# Tuning an antibody Fv against the tail terminator

The target was the tail terminator: MIYQAQYEITDQDLPVSTLKPEAIQRFTEDVLQLGMVINGPVEDPTLIDFDGIPWLQIRAEVRDAGQLLGSVGARA

The starting Fv, with heavy (HC) and light (LC) chains each numbered sequentially, was: VH: QVQLVQSGAEVKKPGASVKLSCKASGYTFTDYFLHWVRQAPGQSLEWLGWIDPKNGWTQYSQKFQDRVTITRDTSARTSYMELSSLRSGDTAVYFCARTGRGLGGSTFAYWGKGTLVTVSS VL: DIQMTQSPDSLAVSLGERATINCKSSQSVFLPFFGKNQLAWYQQKPGQPPKVLIYWASTRYSGVPDRFSASGSGTDFTLTISSLQAADVAVYYCHQSYQEPLTFGQGTKVEIK

Here is the predicted structure of the unmutated complex.
Amino acid sequence: MIYQAQYEITDQDLPVSTLKPEAIQRFTEDVLQLGMVINGPVEDPTLIDFDGIPWLQIRAEVRDAGQLLGSVGARA
Amino acid sequence: QVQLVQSGAEVKKPGASVKLSCKASGYTFTDYFLHWVRQAPGQSLEWLGWIDPKNGWTQYSQKFQDRVTITRDTSARTSYMELSSLRSGDTAVYFCARTGRGLGGSTFAYWGKGTLVTVSS
Amino acid sequence: DIQMTQSPDSLAVSLGERATINCKSSQSVFLPFFGKNQLAWYQQKPGQPPKVLIYWASTRYSGVPDRFSASGSGTDFTLTISSLQAADVAVYYCHQSYQEPLTFGQGTKVEIK
């Protein structure tokens, strides 16, 4: 399943290359909190218009975290 | 007041190009993306792409990316959309649009009146 | 690409009666971290650009009369006009901005019966 999320750019003075790794790390953590894991490469983050300002969109194939994250599902 | 003023109607032959303009006023031009959206007669709306006027970055619908170019002139507070290799299926009203603050995502609160482009032999 | 499918294609409703328009997306437009759906509704009259009515699937835009309401989540969305007025004769579009390319439903024409 392809999952995607959007992350606000709070400091537009920083290079996008600096912002991308942080957004990918947050995306990975957020996918885990949803009971999923990333299943393949994360697509290069892209700029989108959200409320008239730039945000980063991140996409990846994900799968159910099942046995790997059984305790995460219990936290829920 | 936010206003988007678009250029006048165009009649073109197949194979030609057209360049349309959208002049913005009533807000800081470089603070908001501008989108281009078209509507063929009797049809739905079709998104073409956007430009971030601050830096000139663009994103295009994959369907149009080989034929569309969106630009801006910040001193004129104007965005341009050029569509090349025109065909009869490109006959449409072409709108520019801006998102509204706080409406979530790319929700278009402000629209130009549109420019009719007619492609005929 | 996310396809947006509206039903019905056209709708004839008597003045003062309820009009209901449905929109279905080919995939979820829900943002878990906002708890909201990236779906808007627009009204378009002949010779005019669209006007936004609803954003975040259910929130009325400023100045939109309360006879317009909307609901739904995930993939199934509804716009309701509780008491149709002559000024409401238009084509209505749903629109997702969850994912590029941004896509619109095919439109629903609302007429007075």

All structures and outcomes described here were computed by a model, not measured in an experiment.

## Trial 1

The first changes were HC G104→T + HC G105→R + LC Y98→H. Both glycines hydrogen-bonded to target D51 through their backbones, while the tyrosine lay against target Q4 and bonded to it through its backbone.

The set was predicted to be severely damaging, and no reliable complex emerged. Added side chains may have crowded the CDR-H3 loop, although no single change could be blamed.

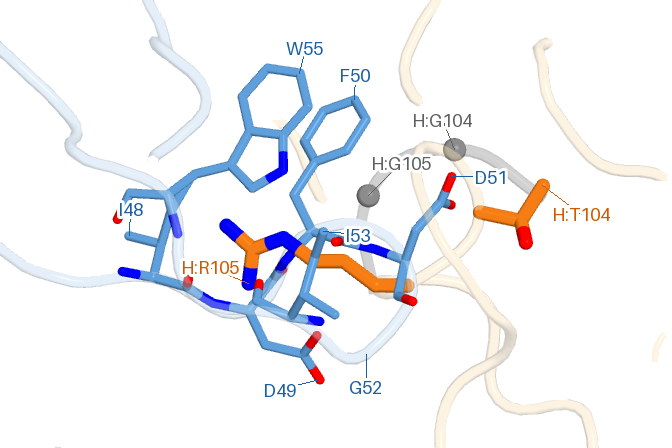
HC G104→T + HC G105→R overlaid on the earlier pose near target D51, with old side chains gray, new ones orange and target residues blue. The close-ups each come from a single predicted structure, whose polar contacts are dashed; a bond that most other predictions lack is treated as absent in the text.

## Trial 2

Next came HC F33→M + LC F33→K + LC Q38→L. HC F33 contacted target I48, D49, I53 and P54 and shared a backbone hydrogen bond with target G52. LC F33 met target D30 and L34, and LC Q38 grazed target F50.

The combination was predicted to be advantageous and became the best design so far. The methionine kept the backbone bond and fitted against target D49 and G52–P54. The lysine bonded to the backbone of target Q6, despite the like charge of target R26 nearby, while the leucine remained peripheral. Elsewhere, HC W50 and W57 gained packing, and HC K54 lost its bond to target Q12. Methionine's flexibility and lysine's new bond may both have helped.

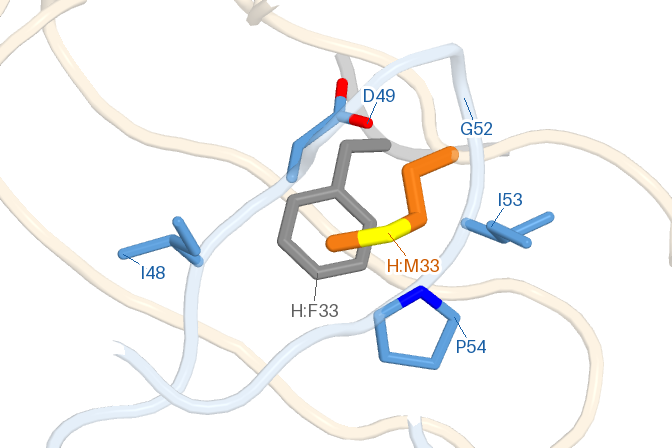
HC F33→M beside target I48, D49 and G52–P54.

## Trial 3

HC W57→T shrank a CDR-H2 residue that covered target I9, Q12, V16, L47 and P54. This change alone was predicted to be highly damaging, leaving the Fv without a dependable placement. Threonine was probably too small to span the largely nonpolar patch under the indole ring.

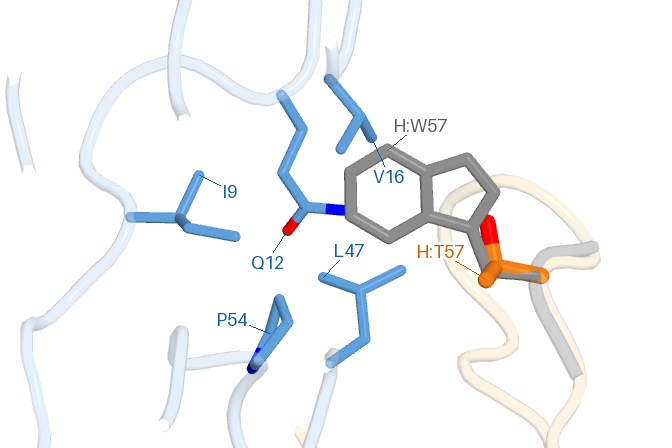
HC W57→T overlaid on the earlier pose, with target I9, V16, L47 and P54.

## Trial 4

This trial combined HC K54→R + LC F34→R + LC E100→D. The phenylalanine rested on target F50 and W55, whereas the lysine only brushed target Q12, and the glutamate target L47–D49.

The predicted effect was severely damaging, with no trustworthy binding geometry. Putting a charge into an aromatic cluster was a plausible cause, though it was not tested alone.

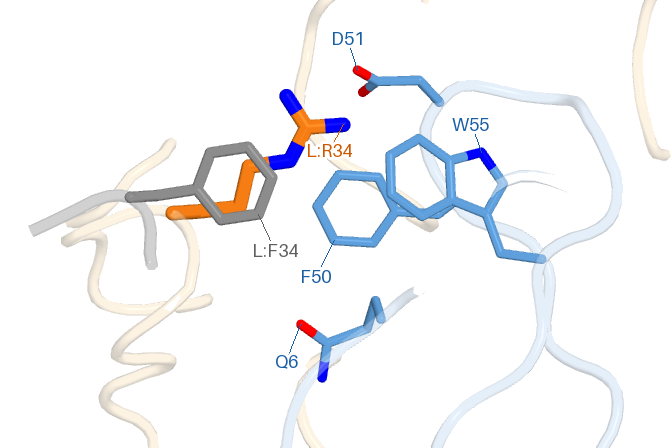
LC F34→R overlaid on the earlier pose beside target F50 and W55.

## Trial 5

The changes were HC S106→R + LC L31→Y + LC K33→M. The serine and lysine bonded to the target backbone at D49 and Q6, respectively, and the leucine contacted target Q6 and F50.

Together they were predicted to be highly damaging, and the complex could not be modelled with confidence. Lost hydrogen bonds and added bulk could both have contributed.

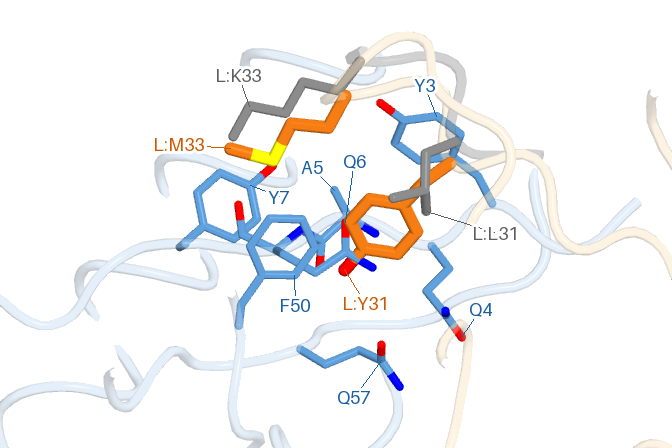
LC L31→Y + LC K33→M overlaid on the earlier pose near target Q6 and F50.

## Trial 6

HC G102→R replaced a CDR-H3 glycine whose backbone bonded to target D51. It was predicted to be damaging. Despite its complementary charge, the arginine scarcely reached that aspartate, and LC W56 lost its packing against target F50. The loop's shape probably mattered more than charge pairing.

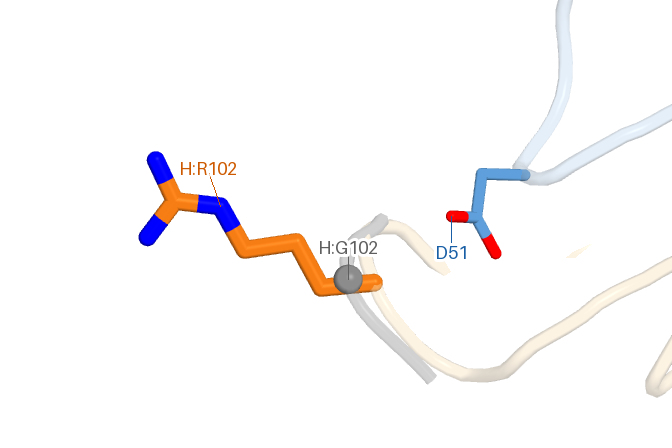
HC G102→R beside target D51.

## Trial 7

LC L31→Y, now alone, altered the CDR-L1 leucine lying against target Q6 and F50. The change was predicted to be severely damaging and yielded no convincing complex. A rigid ring probably exceeded the space available, which could also explain trial 5.

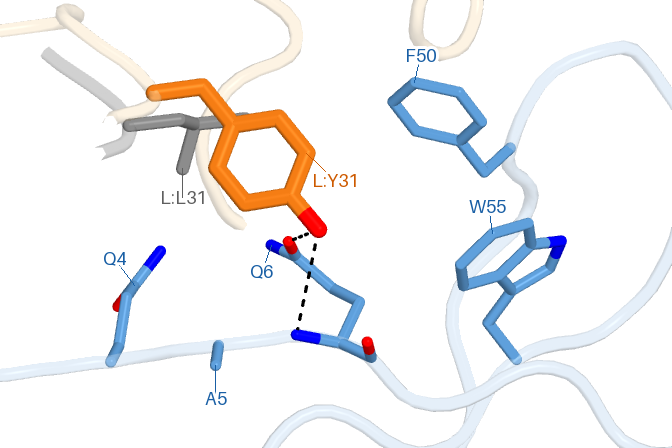
LC L31→Y among target Q6, F50 and W55.

## Trial 8

LC E100→I exchanged a CDR-L3 glutamate that only skimmed target L47–D49. In the prediction it was highly damaging, and the Fv's position became uncertain. Such light contacts did not explain the loss, although a branched nonpolar group may have suited the nearby target backbone poorly.

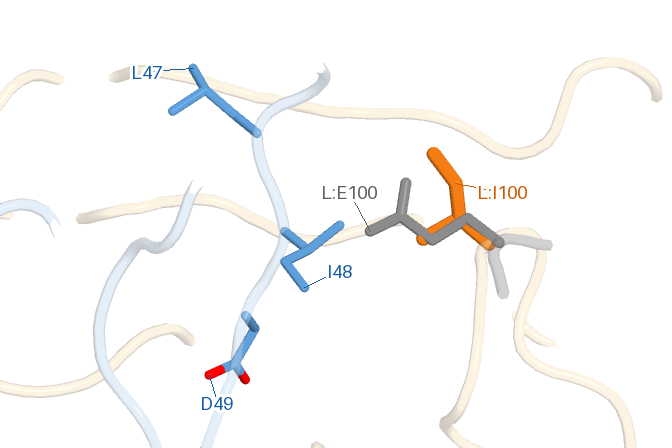
LC E100→I overlaid on the earlier pose along target L47–D49.

## Trial 9

HC G104→V added a side chain where the CDR-H3 backbone bonded to target D51. Valine was predicted to be severely damaging, with no reliable docking. Like the threonine of trial 1, it branches close to the backbone and may have prevented a turn that glycine allowed.

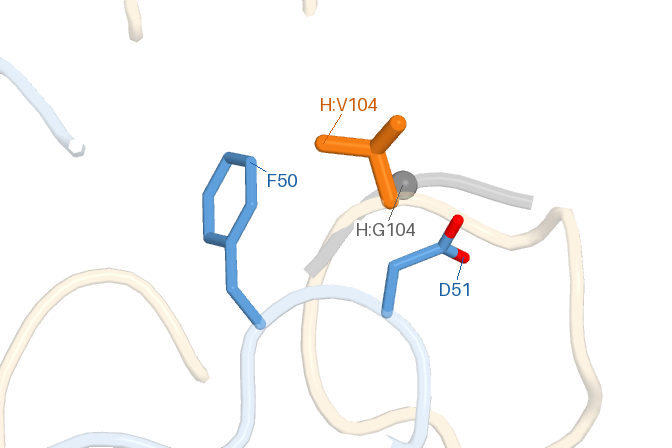
HC G104→V beside target F50 and D51.

## Trial 10

In HC Y32→F + HC T99→F + HC G102→L, the original tyrosine touched target G52, the threonine bonded to that residue's backbone, and the glycine backbone bonded to target D51.

The trio was predicted to be damaging. HC F32 kept its contact and HC F99 met target D49 and D51, but the leucine hardly engaged the target, and HC G105 and S106 lost their hydrogen bonds. The extra packing apparently did not repay the disturbed polar network.

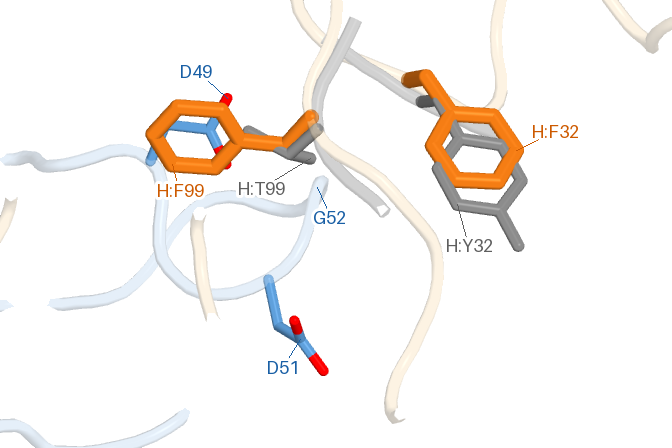
HC T99→F + HC Y32→F near target D49, D51 and G52.

## Trial 11

HC D52→V removed a CDR-H2 aspartate that hydrogen-bonded to target Q12. Predicted to be advantageous, it was carried forward. The valine packed against target P54, HC N55 bonded to the backbone of target Q12, and HC S106 gained packing on target D49, although HC W50 lost contact with target I48. A small nonpolar group likely suited the proline ring better than a carboxylate.

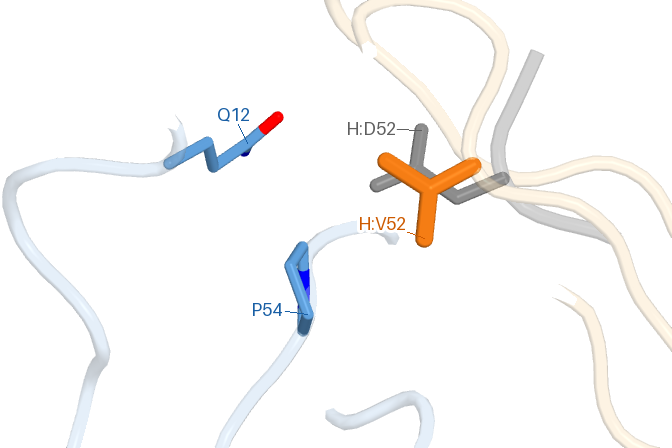
HC D52→V with target Q12 and P54.

## Trial 12

The next set was HC D31→T + HC L103→G + HC S106→K. The aspartate grazed target G52 and I53, the leucine backbone bonded to target D51, and the serine lay against target D49, bonding to its backbone.

The result was predicted to be highly damaging, and no credible complex formed. Lysine may have been too long for the serine's site, or another glycine may have loosened the loop.

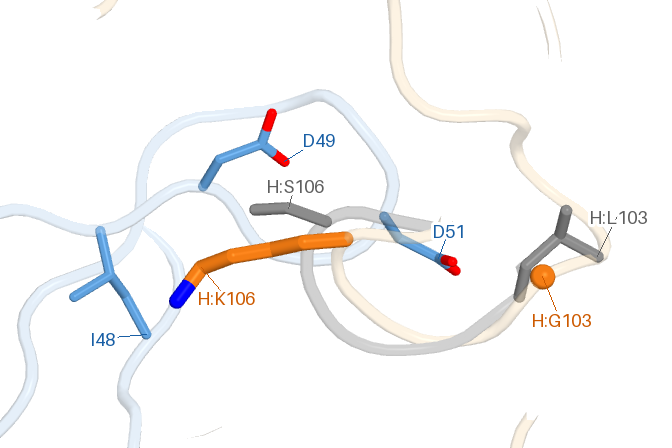
HC S106→K + HC L103→G near target I48, D49 and D51.

## Trial 13

HC W50→L + HC K54→S + HC G102→N replaced a tryptophan resting on target L47, a lysine skimming target Q12 and D13, and a glycine then only lightly touching target D51.

These changes were predicted to be severely damaging. The leucine still met target L47, the serine bonded to target Q12, and the asparagine stayed marginal. However, HC M33 lost its hold on target G52, and HC V52 its contact with target P54, suggesting that new contacts could not offset a disturbed core.

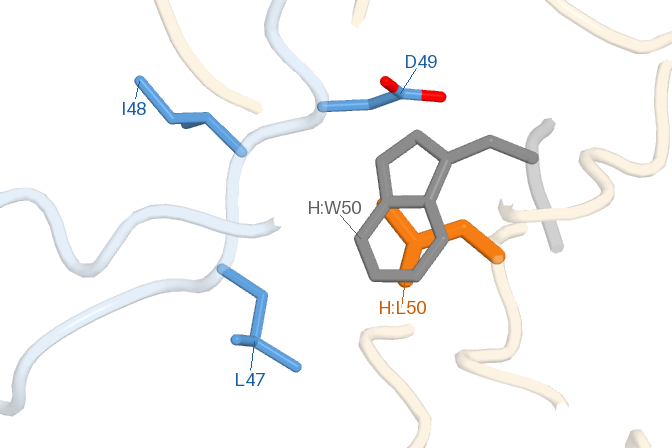
HC W50→L beside target L47–D49.

## Trial 14

HC Y32→F removed the hydroxyl from a CDR-H1 ring lying on target G52. It was predicted to be tolerated, with essentially no difference, and the best design so far retained tyrosine. Phenylalanine made the same contact, so the ring probably did the work.

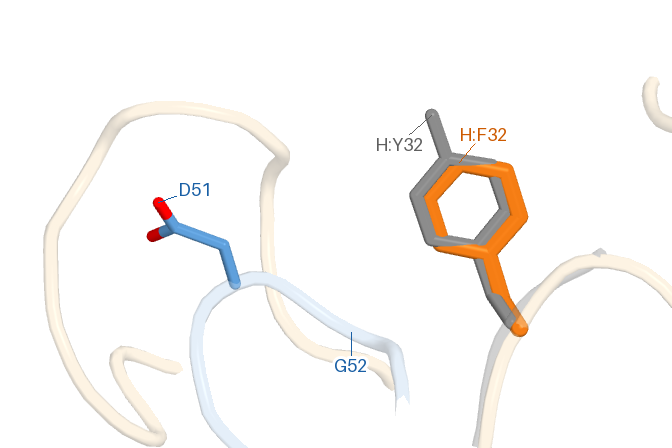
HC Y32→F beside target D51 and G52.

## Trial 15

This trial joined HC R101→K + HC L103→T + LC E100→Q. The arginine brushed target D51, the leucine backbone bonded to it, and the glutamate grazed target L47 and I48.

The set was predicted to be advantageous, and all three changes were kept. The HC replacements preserved the earlier contacts, while the glutamine bonded to the backbone of target L47 and packed against target I48. LC L38 also settled onto target F50. Unlike glutamate, aspartate or isoleucine, glutamine has a side-chain hydrogen-bond donor, a plausible benefit that this trial did not isolate.

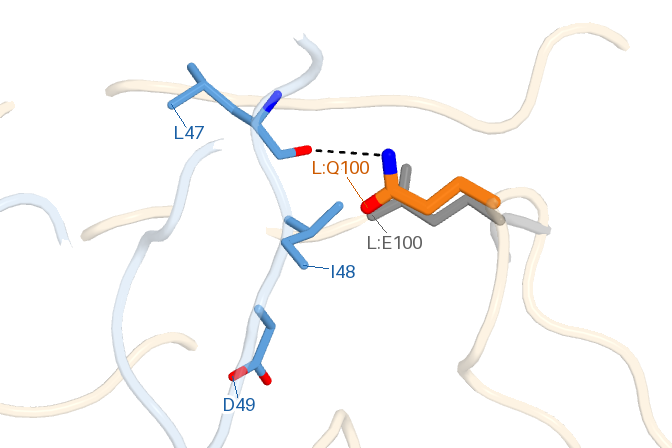
LC E100→Q along target L47–D49.

## Trial 16

HC Y32→Q + HC W57→H + HC S106→N altered the ring on target G52, the indole covering target I9, V16, L47 and P54, and the serine bonded to target D49.

Their predicted effect was highly damaging. Histidine retained only target V16, glutamine made faint contact, and asparagine found no stable partner. HC G105 also lost its bond to target D51. Both the nonpolar and polar parts of the interface appeared to suffer.

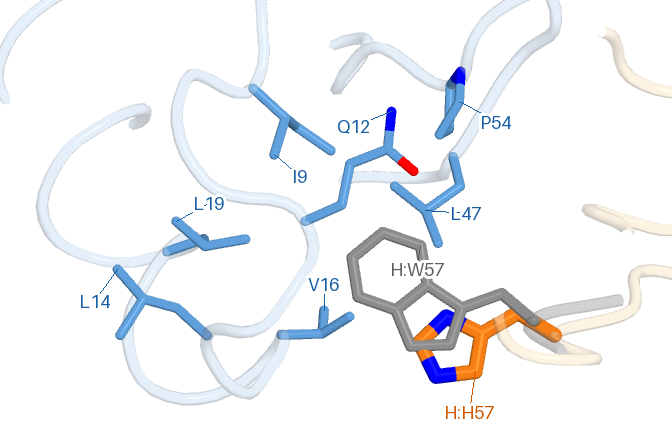
HC W57→H with target I9, V16, L47 and P54.

## Trial 17

The changes were HC G102→S + HC S106→T + LC L38→M. The glycine backbone bonded to target D51 and the serine to the backbone of target D49, while the leucine touched target F50.

This variant was predicted to be damaging. Threonine still bonded to target D49, but the other replacements only skimmed their partners, and HC T99 traded its bond to target D49 for one to target G52. Even modest additions may have shifted the loop unfavorably.

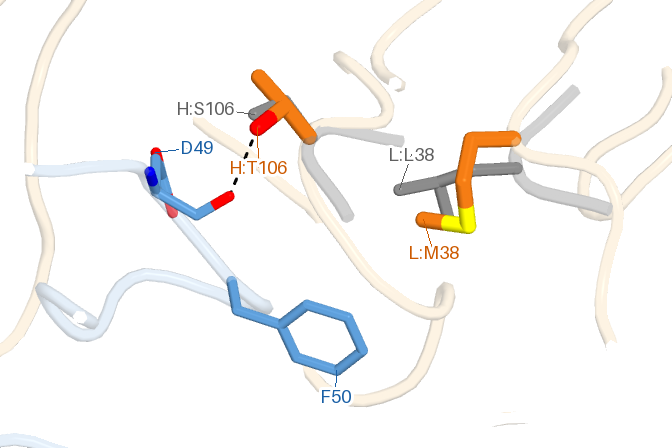
HC S106→T + LC L38→M near target D49 and F50.

## Trial 18

HC G105→N + LC L31→K + LC F34→N replaced a glycine sharing a backbone bond with target D51, a leucine on target Q6 and F50, and a phenylalanine on target F50 and W55.

The combination was predicted to be severely damaging, leaving the binding arrangement unresolved. Polar groups likely covered the target's aromatic rings poorly, and asparagine may have strained CDR-H3.

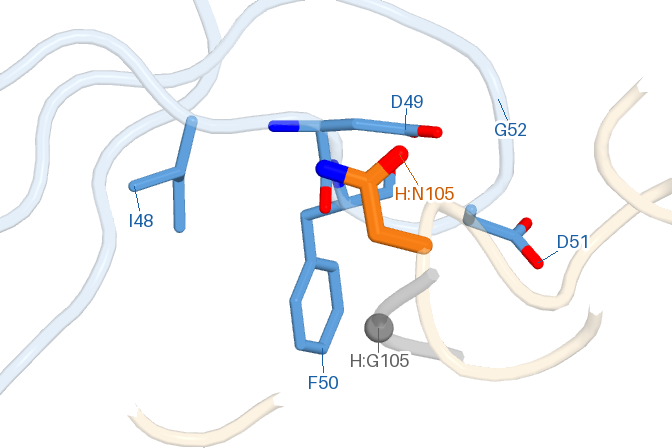
HC G105→N overlaid on the earlier pose near target I48–G52.

## What the target wants from a binder

The best design overall came from trial 15 and was predicted to be far better than the start. It carried HC F33→M + HC D52→V + HC R101→K + HC L103→T + LC F33→K + LC Q38→L + LC E100→Q.

Its sequence was: VH: QVQLVQSGAEVKKPGASVKLSCKASGYTFTDYMLHWVRQAPGQSLEWLGWIVPKNGWTQYSQKFQDRVTITRDTSARTSYMELSSLRSGDTAVYFCARTGKGTGGSTFAYWGKGTLVTVSS VL: DIQMTQSPDSLAVSLGERATINCKSSQSVFLPKFGKNLLAWYQQKPGQPPKVLIYWASTRYSGVPDRFSASGSGTDFTLTISSLQAADVAVYYCHQSYQQPLTFGQGTKVEIK

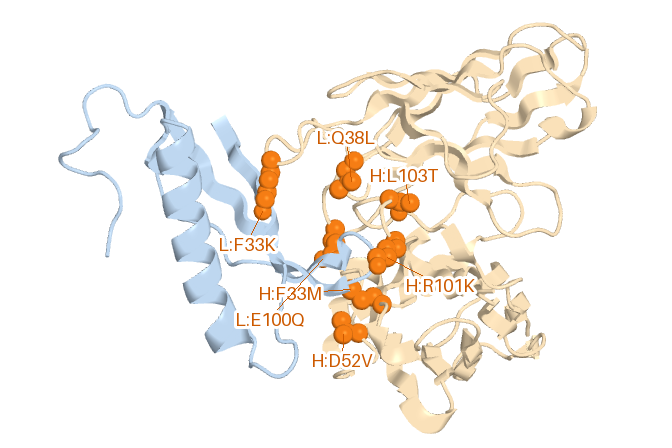
The final complex, with the target pale blue, the binder pale orange and side chains differing from the start as orange spheres.

The predictions favored a CDR-H3 that held target D51 through its backbone, with glycines at HC 102, 104 and 105, and small hydroxyl residues, HC T99 and S106, beside target D49. Around this polar center they favored fitted nonpolar contacts: HC W57 across target I9, V16 and L47, HC M33 and V52 at target P54, and LC L31 and F34 around target F50. Either aromatic ring served at HC 32. Hydrogen-bond donors at LC 33 and 100 reached the target backbone, though each arrived alongside other changes.

The clearest things to avoid, each disfavored on its own, were arginine at HC 102, valine at HC 104, threonine at HC 57, tyrosine at LC 31 and isoleucine at LC 100. Every variant that added positive charge to CDR-H3 also fared worse, suggesting that the target's aspartates called for well-placed hydrogen bonds more than for an opposite charge.